# Binder substitutions against a Sulfobacillus metallo-beta-lactamase domain-containing protein

Target sequence: MEPIIAVASPGHTPGHLAYQGPGFLLVGDAMTTRNGQIHALPRILAWDAAKAQDTAADIQSHWHGWLLPAHGEPLFVA

Starting binder: QNYYFSFKNPFIVHMVFGAMVRSFGKSPKAFRRFKKEHPKVVSALIDNMDDPAVKKAAKEYSKAKTDKDQKKAQKKYLKVDKPYSAKIAKLLQ

Predicted structure:
Amino acid sequence: MEPIIAVASPGHTPGHLAYQGPGFLLVGDAMTTRNGQIHALPRILAWDAAKAQDTAADIQSHWHGWLLPAHGEPLFVA
Amino acid sequence: QNYYFSFKNPFIVHMVFGAMVRSFGKSPKAFRRFKKEHPKVVSALIDNMDDPAVKKAAKEYSKAKTDKDQKKAQKKYLKVDKPYSAKIAKLLQ
């Protein structure tokens, strides 16, 4: 079993990838965090804002563990 | 939901681990919690960051100006990084 999986996460760019390992997800620019809360990538920064919102919602519905954004602090999702 | 299989490229694995370290560096509280959950992984990440051969290879890679020099530096970087990326991969299984 490979320890790191690339996950398609379009929104910021069409080819944006998140990287999943045991208990962590590096979300890059798929979403941001602020004050302990997840936010979708701001519309001005997205190639496709609707896809960015879909990506953020999908990750939030399935991911449990550490969420590591490029912008904002790490957030643990129970 | 779209998934790709994991990369066999040690450089991508190392870049991911570097991104983890940078991300946890933003929050000492988050880092302490992650360390409690994965102490041996954290130890291996710190050892990788502190290894002089890894530091030197990373510096050479960042300074490479031509495609030929980048490929050469990438090969050297992957060679010195492989023991760490292999250890971390095993610990995360």

Every structure, and every gain, loss or lack of change in binding, was computed rather than measured.

## p.Met20Tyr

Met20, in the binder's first helix, lay against target Phe24, Leu26 and Leu68. The interface after p.Met20Tyr was predicted to be less stable, so the starting design remained the reference. No reliable pose emerged. Flexible methionine may fit this hydrophobic patch better than a rigid ring with a polar tip.

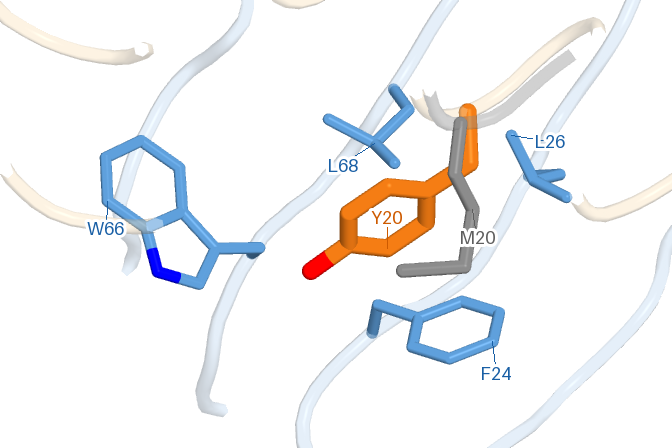
p.Met20Tyr beside target Phe24, Leu26, Trp66 and Leu68, with the old side chain gray, the new one orange and target residues blue. Only one of the repeated predictions is pictured each time, with dashes for its possible hydrogen bonds; the description keeps to bonds found in a majority of the models.

## p.Phe34Tyr

Phe34, in binder helix 2, touched target Trp66. Modelling indicated that p.Phe34Tyr helped binding, and this variant became the reference. Tyrosine kept Trp66, reached target Phe24 and hydrogen-bonded to the target's Pro22 backbone, while binder Phe17 and His38 also gained contact with Pro22. The hydroxyl probably anchored that loop without sacrificing aromatic packing.

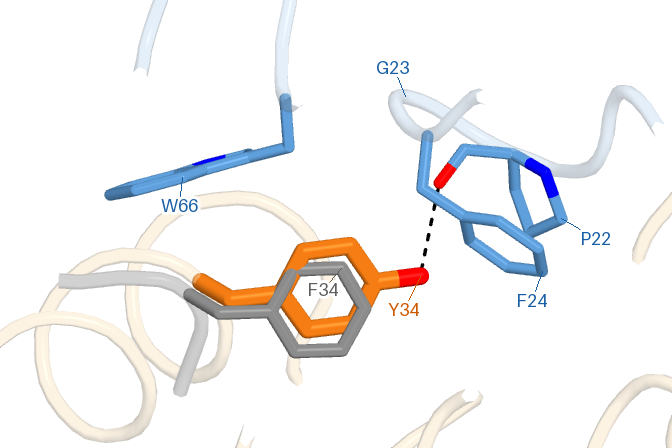
p.Phe34Tyr with target Pro22, Gly23, Phe24 and Trp66.

## p.Tyr4Thr, p.Met20Ile and p.Tyr34Phe

Binder Tyr4, in the N-terminal loop, touched target Ile5; Met20 met target Phe24 and Leu68; and Tyr34 held its new contacts. With these substitutions, the binder was expected to bind worse, and they were dropped. Thr4 touched target Glu2, Ile20 traded Leu68 for Leu26, and Phe34 kept only Trp66. Undoing the previous gain likely contributed, though the other two may have as well.

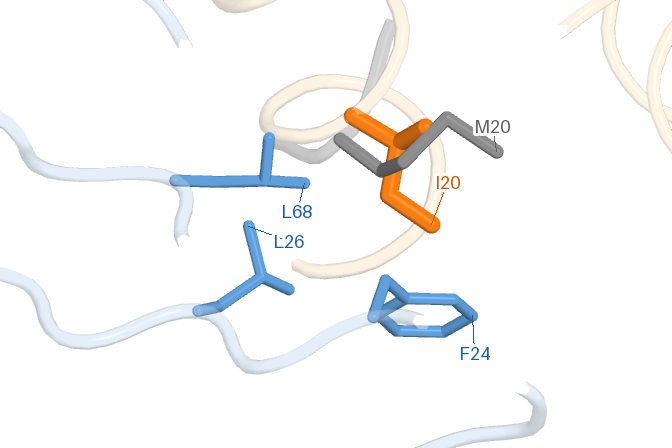
p.Met20Ile with target Phe24, Leu26 and Leu68.

## p.Tyr34Gln

Binder Tyr34 bonded to the target's Pro22 backbone and packed against its Phe24 and Trp66. The prediction for p.Tyr34Gln was severely impaired binding, so tyrosine stayed. The variant had no dependable pose. Glutamine can donate a hydrogen bond, but presumably could not replace the ring's packing.

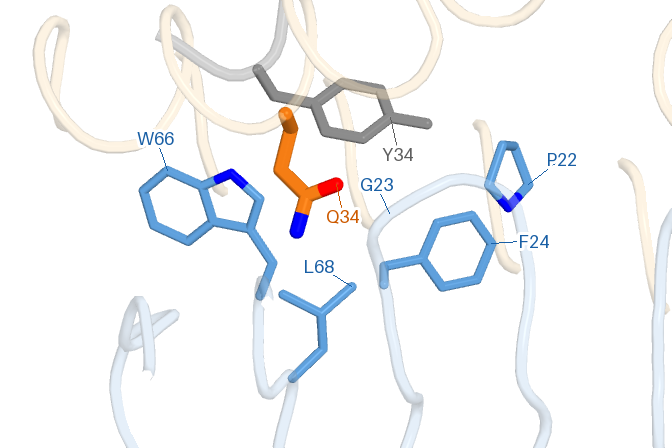
p.Tyr34Gln laid onto the reference pose, near target Pro22, Phe24 and Trp66.

## p.Ser23Tyr, p.Phe24Met and p.Gln93Met

In binder helix 1, Ser23 touched target Leu68, and Phe24 touched target Trp66, Leu68 and Pro74; terminal Gln93 grazed target Met1. Modelled binding was about as strong as in the reference, which was retained. Tyr23 added target Leu26, Pro69 and Ala70, but Met24 lost Pro74, and binder Lys26 lost its bond to target Pro69. Met93 still only grazed Met1. Gains and losses may have cancelled.

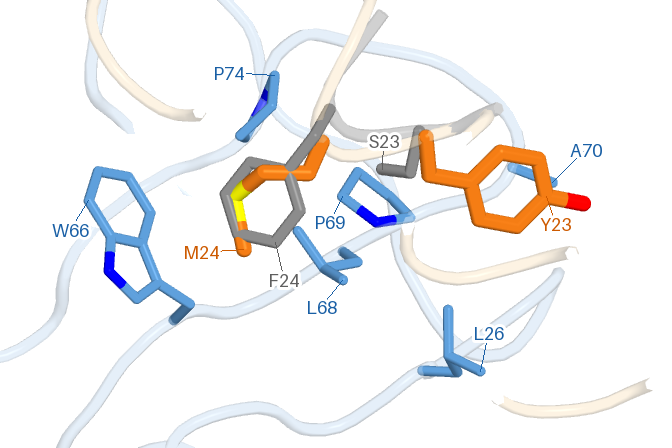
p.Ser23Tyr and p.Phe24Met with target Leu26, Trp66, Leu68, Pro69, Ala70 and Pro74.

## p.Arg33Lys and p.Lys59Ser

Arg33, in binder helix 2, rested on target Trp66 and Phe76, while Lys59 in helix 4 had no lasting target contact. The pair was roughly neutral for predicted affinity and was not kept. Lys33 held Trp66 but lost Phe76, suggesting that the latter contact was dispensable. Ser59 made no stable contact.

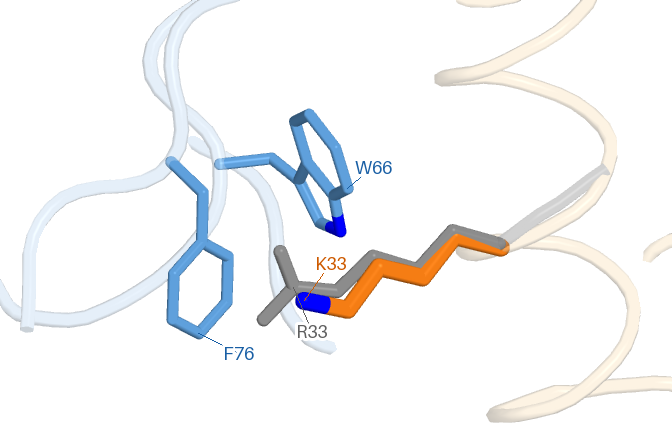
p.Arg33Lys with target Trp66 and Phe76.

## p.Ile88Leu and p.Leu91Ile

Neither Ile88 nor Leu91, in binder helix 5, touched the target consistently. The modelled interface after the swaps was more stable, and both entered the reference. Neither new residue made a steady contact, and binder Val16 lost target Leu26, so the contacts did not explain the gain.

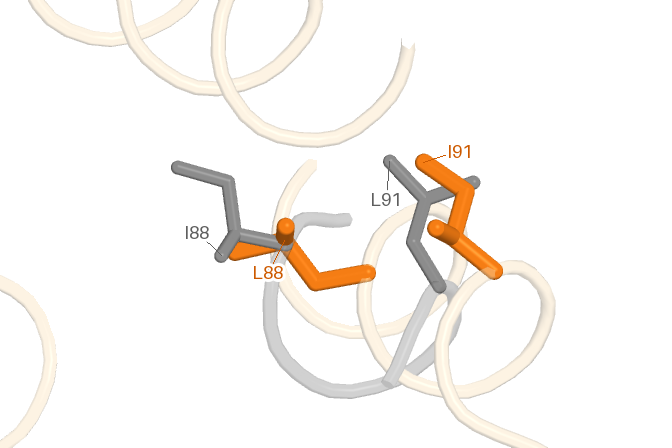
p.Ile88Leu and p.Leu91Ile, with no target residue near enough to draw.

## p.Leu45Phe, p.Leu78Gly and p.Ala86Lys

Binder Leu45 in helix 3, and Leu78 and Ala86 in helix 5, all lacked stable target contacts. Together the substitutions helped computed binding and were carried forward. Their replacements lacked such contacts too. An effect on the binder's own fold was possible, but no single substitution could be credited.

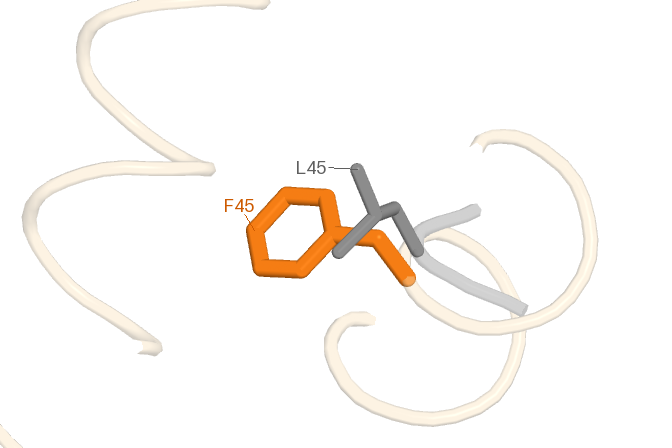
p.Leu45Phe, with no target residue within drawing range.

## p.Met20Phe and p.Lys26Gly

Binder Met20 packed against target Phe24 and Leu68. Lys26, ending helix 1, hydrogen-bonded to the backbone of target Pro69, Ala70 and Gly72 and touched Glu73. With both replaced, the binder was predicted to bind far worse, and the reference stood. Phe20 kept only Phe24, and Gly26 lost every contact. Lysine's ammonium group suits backbone carbonyls, so its removal was a likely cost, although another ring at 20 may also have hurt.

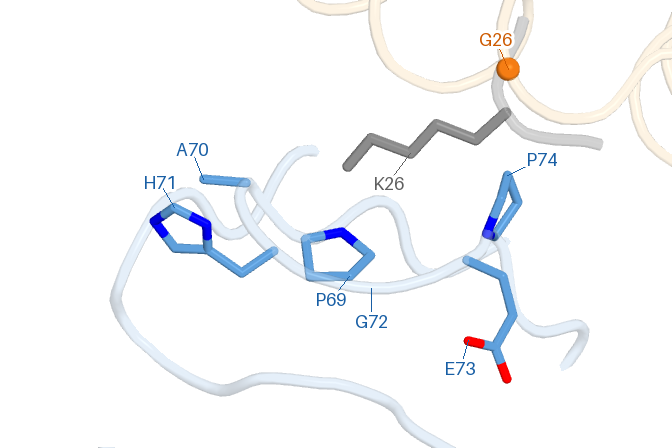
p.Lys26Gly beside the target loop from Pro69 to Pro74.

## p.Tyr4Arg, p.Val16Pro and p.Lys86Ala

Binder Tyr4 now touched target Leu17; Val16, in helix 1, met target Ile4, Tyr19 and Phe24; and Lys86 had no steady partner. The model gave greatly impaired binding, and the set was discarded. The pose shifted, Arg4 lost contact, Pro16 lost Phe24, and binder Phe17 left target Ile4, Pro22 and Phe24. Proline lacks a backbone NH and may have distorted the helix, but it was not tested alone.

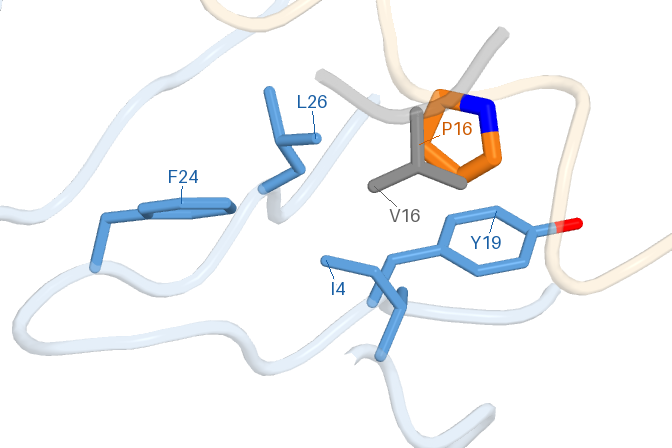
p.Val16Pro with target Ile4, Tyr19, Phe24 and Leu26.

## p.Tyr34Val

Binder Tyr34 still bridged target Pro22, Phe24 and Trp66. In the p.Val34 form produced by this substitution, predicted binding was far weaker than in the reference, so tyrosine remained. No convincing pose was found. Valine is hydrophobic but was probably too short to span the site, and it has no hydroxyl.

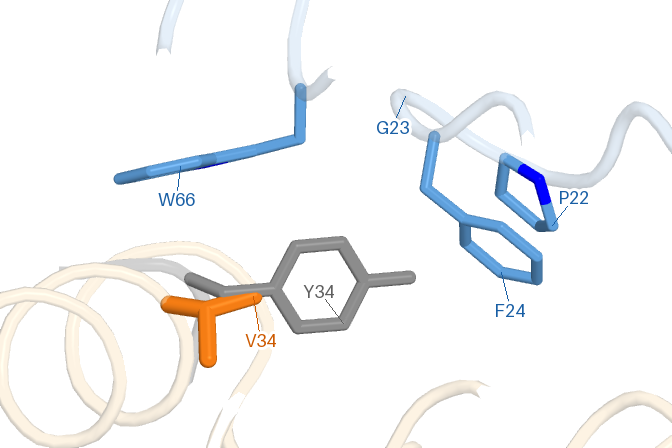
p.Tyr34Val with target Pro22, Gly23, Phe24 and Trp66.

## p.Val13Ser and p.Ala30Lys

Val13, in binder helix 1, covered target Pro3 and Ile4; Ala30, in helix 2, touched target Trp66 and Pro74. The pair reduced predicted affinity and was rejected. Lys30 kept its packing and added a salt bridge to target Glu73 and a bond to the Pro74 backbone, but Ser13 only brushed its partners and binder Ser27 lost Pro74. Lost hydrophobic packing may have outweighed the polar gains.

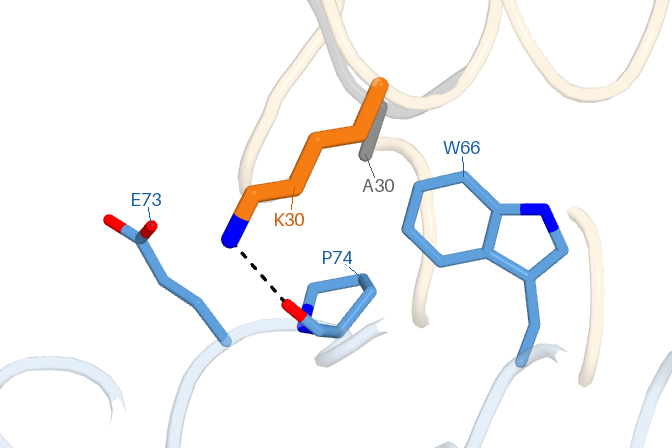
p.Ala30Lys with target Trp66, Glu73 and Pro74.

## p.Phe17His and p.Arg33Leu

Phe17, in binder helix 1, contacted target Ile4, Pro22 and Phe24, and binder Arg33 contacted target Trp66 and Phe76. The resulting interface was computed to be less stable, leaving the reference unchanged. His17 lost Pro22 and Leu33 lost Phe76. Since Lys33 had lost Phe76 with little effect, the smaller, more polar ring at 17 seemed the likelier cause.

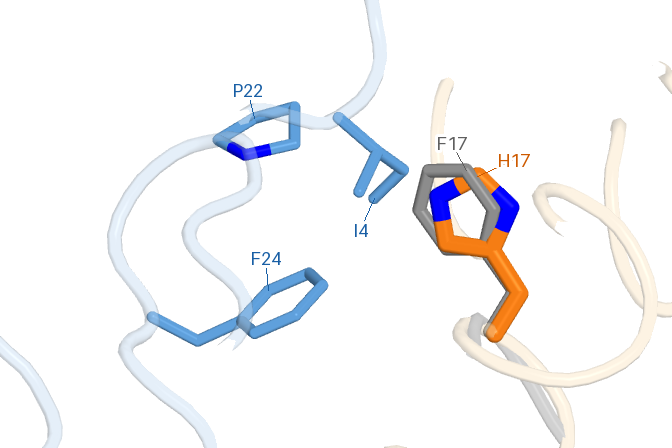
p.Phe17His with target Ile4, Pro22 and Phe24.

## p.Tyr4Arg, p.Phe17Pro and p.Ala30Ser

Binder Tyr4 lay on target Leu17, Phe17 on target Ile4, Pro22 and Phe24, and Ala30 on target Trp66 and Pro74. This combination badly hurt modelled binding and was not adopted. Its pose was unreliable. Proline at 17 removed a large hydrophobic group and could have bent the helix, though the three effects were inseparable.

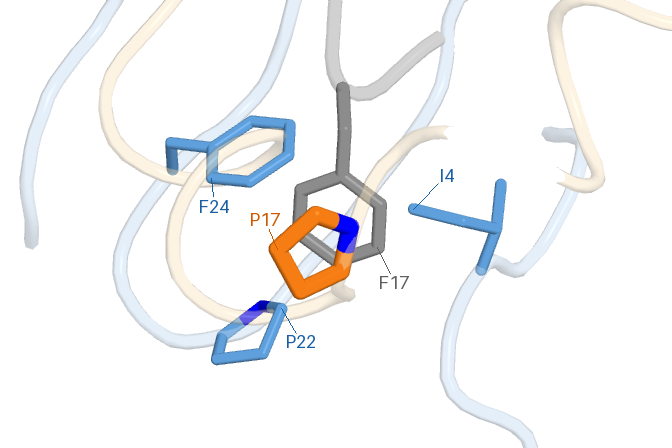
p.Phe17Pro laid onto the reference pose, beside target Ile4, Pro22 and Phe24.

## p.Tyr4Arg, p.Met15Pro and p.Val16Pro

Binder Tyr4 touched target Leu17. In helix 1, Met15 had no regular partner, while Val16 met target Ile4, Tyr19 and Phe24. The variant was expected to bind far worse and was set aside. The pose moved, with Arg4 grazing target Ala6 and Pro16 keeping only Tyr19. Adjacent prolines probably disrupted the helix, but all three proline variants also carried Arg4, which could share the blame.

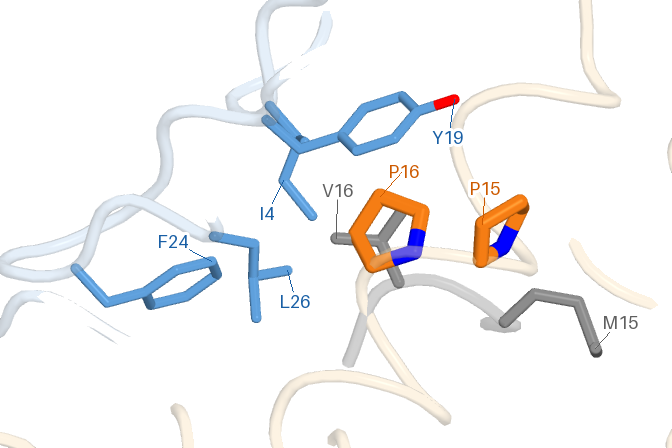
p.Met15Pro and p.Val16Pro with target Ile4, Tyr19, Phe24 and Leu26.

## p.Ser23Ile

Binder Ser23 touched target Leu68. The prediction for p.Ser23Ile was essentially unaltered binding, and serine was retained. Isoleucine also touched Leu68, while binder Lys26 lost its bond to target Pro69, as it had in the Tyr23 variant. Extra bulk here may gain a little packing while disturbing the lysine.

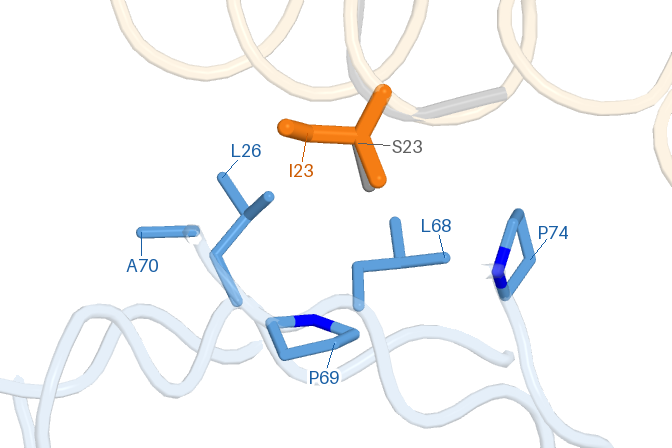
p.Ser23Ile with target Leu26, Leu68, Pro69, Ala70 and Pro74.

## p.Val13Trp, p.Ala19Gln and p.Glu37Arg

In binder helix 1, Val13 touched target Pro3 and Ile4, and Ala19 touched target Leu26. Glu37, in helix 2, hydrogen-bonded to target Trp66. Computed binding was much weaker than in the reference, which stayed. Trp13 and Gln19 kept the same partners, but Arg37 made no steady contact. Arginine's side chain cannot accept a hydrogen bond as glutamate's does, and crowding at 13 or 19 may have added to the loss.

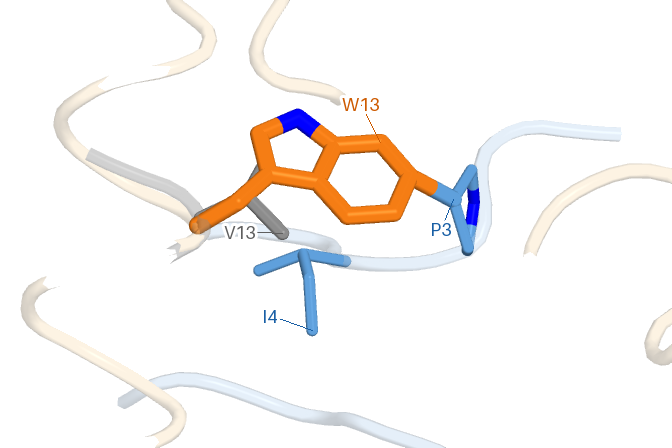
p.Val13Trp with target Pro3 and Ile4.

## p.Phe24Tyr and p.Tyr34Asn

Binder Phe24 packed against target Trp66, Leu68 and Pro74, and binder Tyr34 against target Phe24 and Trp66, with its bond to Pro22. The pair sharply reduced predicted affinity and was dropped. No trustworthy pose resulted. Losing the ring at 34 could suffice, judging by glutamine and valine, so the effect of Tyr24 remained unknown.

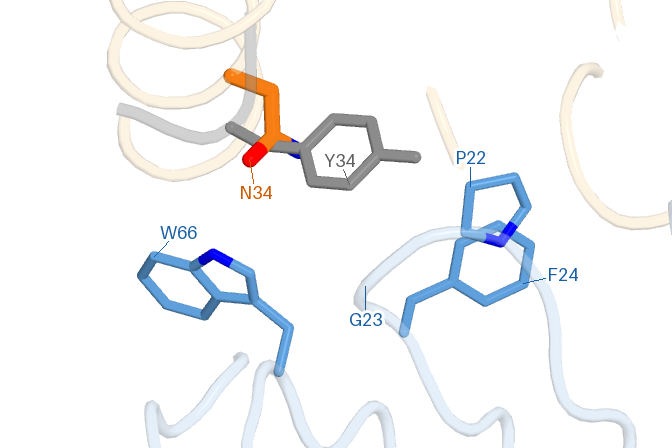
p.Tyr34Asn laid onto the reference pose, near target Pro22, Gly23, Phe24 and Trp66.

## What this target wants from a binder

The best design carried p.Phe34Tyr, p.Leu45Phe, p.Leu78Gly, p.Ala86Lys, p.Ile88Leu and p.Leu91Ile. It was predicted to bind far better than the start, with a confidently modelled interface.

Final binder: QNYYFSFKNPFIVHMVFGAMVRSFGKSPKAFRRYKKEHPKVVSAFIDNMDDPAVKKAAKEYSKAKTDKDQKKAQKKYGKVDKPYSKKLAKILQ

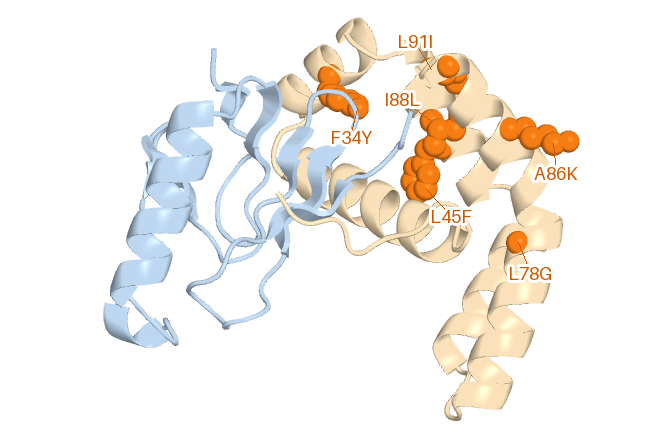
The final complex, with the target pale blue, the binder pale orange and side chains that differ from the start as orange spheres.

The predictions favored an unbroken first helix laying binder Val13, Val16, Phe17, Met20 and Phe24 across the target's hydrophobic surface, from Pro3 and Ile4 through Tyr19 and Phe24 to Trp66 and Leu68. The clearest preference was at binder position 34, for an aromatic ring against target Phe24 and Trp66 with a hydroxyl reaching the Pro22 backbone. They also favored keeping binder Lys26 for the target's Pro69 to Gly72 backbone and Glu37 for Trp66, though both were changed only in combinations.

Binder position 23 tolerated more bulk and position 33 tolerated lysine, without predicted benefit. The models argued against nonaromatic residues at 34 and tyrosine at 20 and, less directly, against prolines in helix 1 and polar residues at 13 or 17. Substitutions with no steady target contact also improved predicted binding, so the rest of the binder deserved attention too.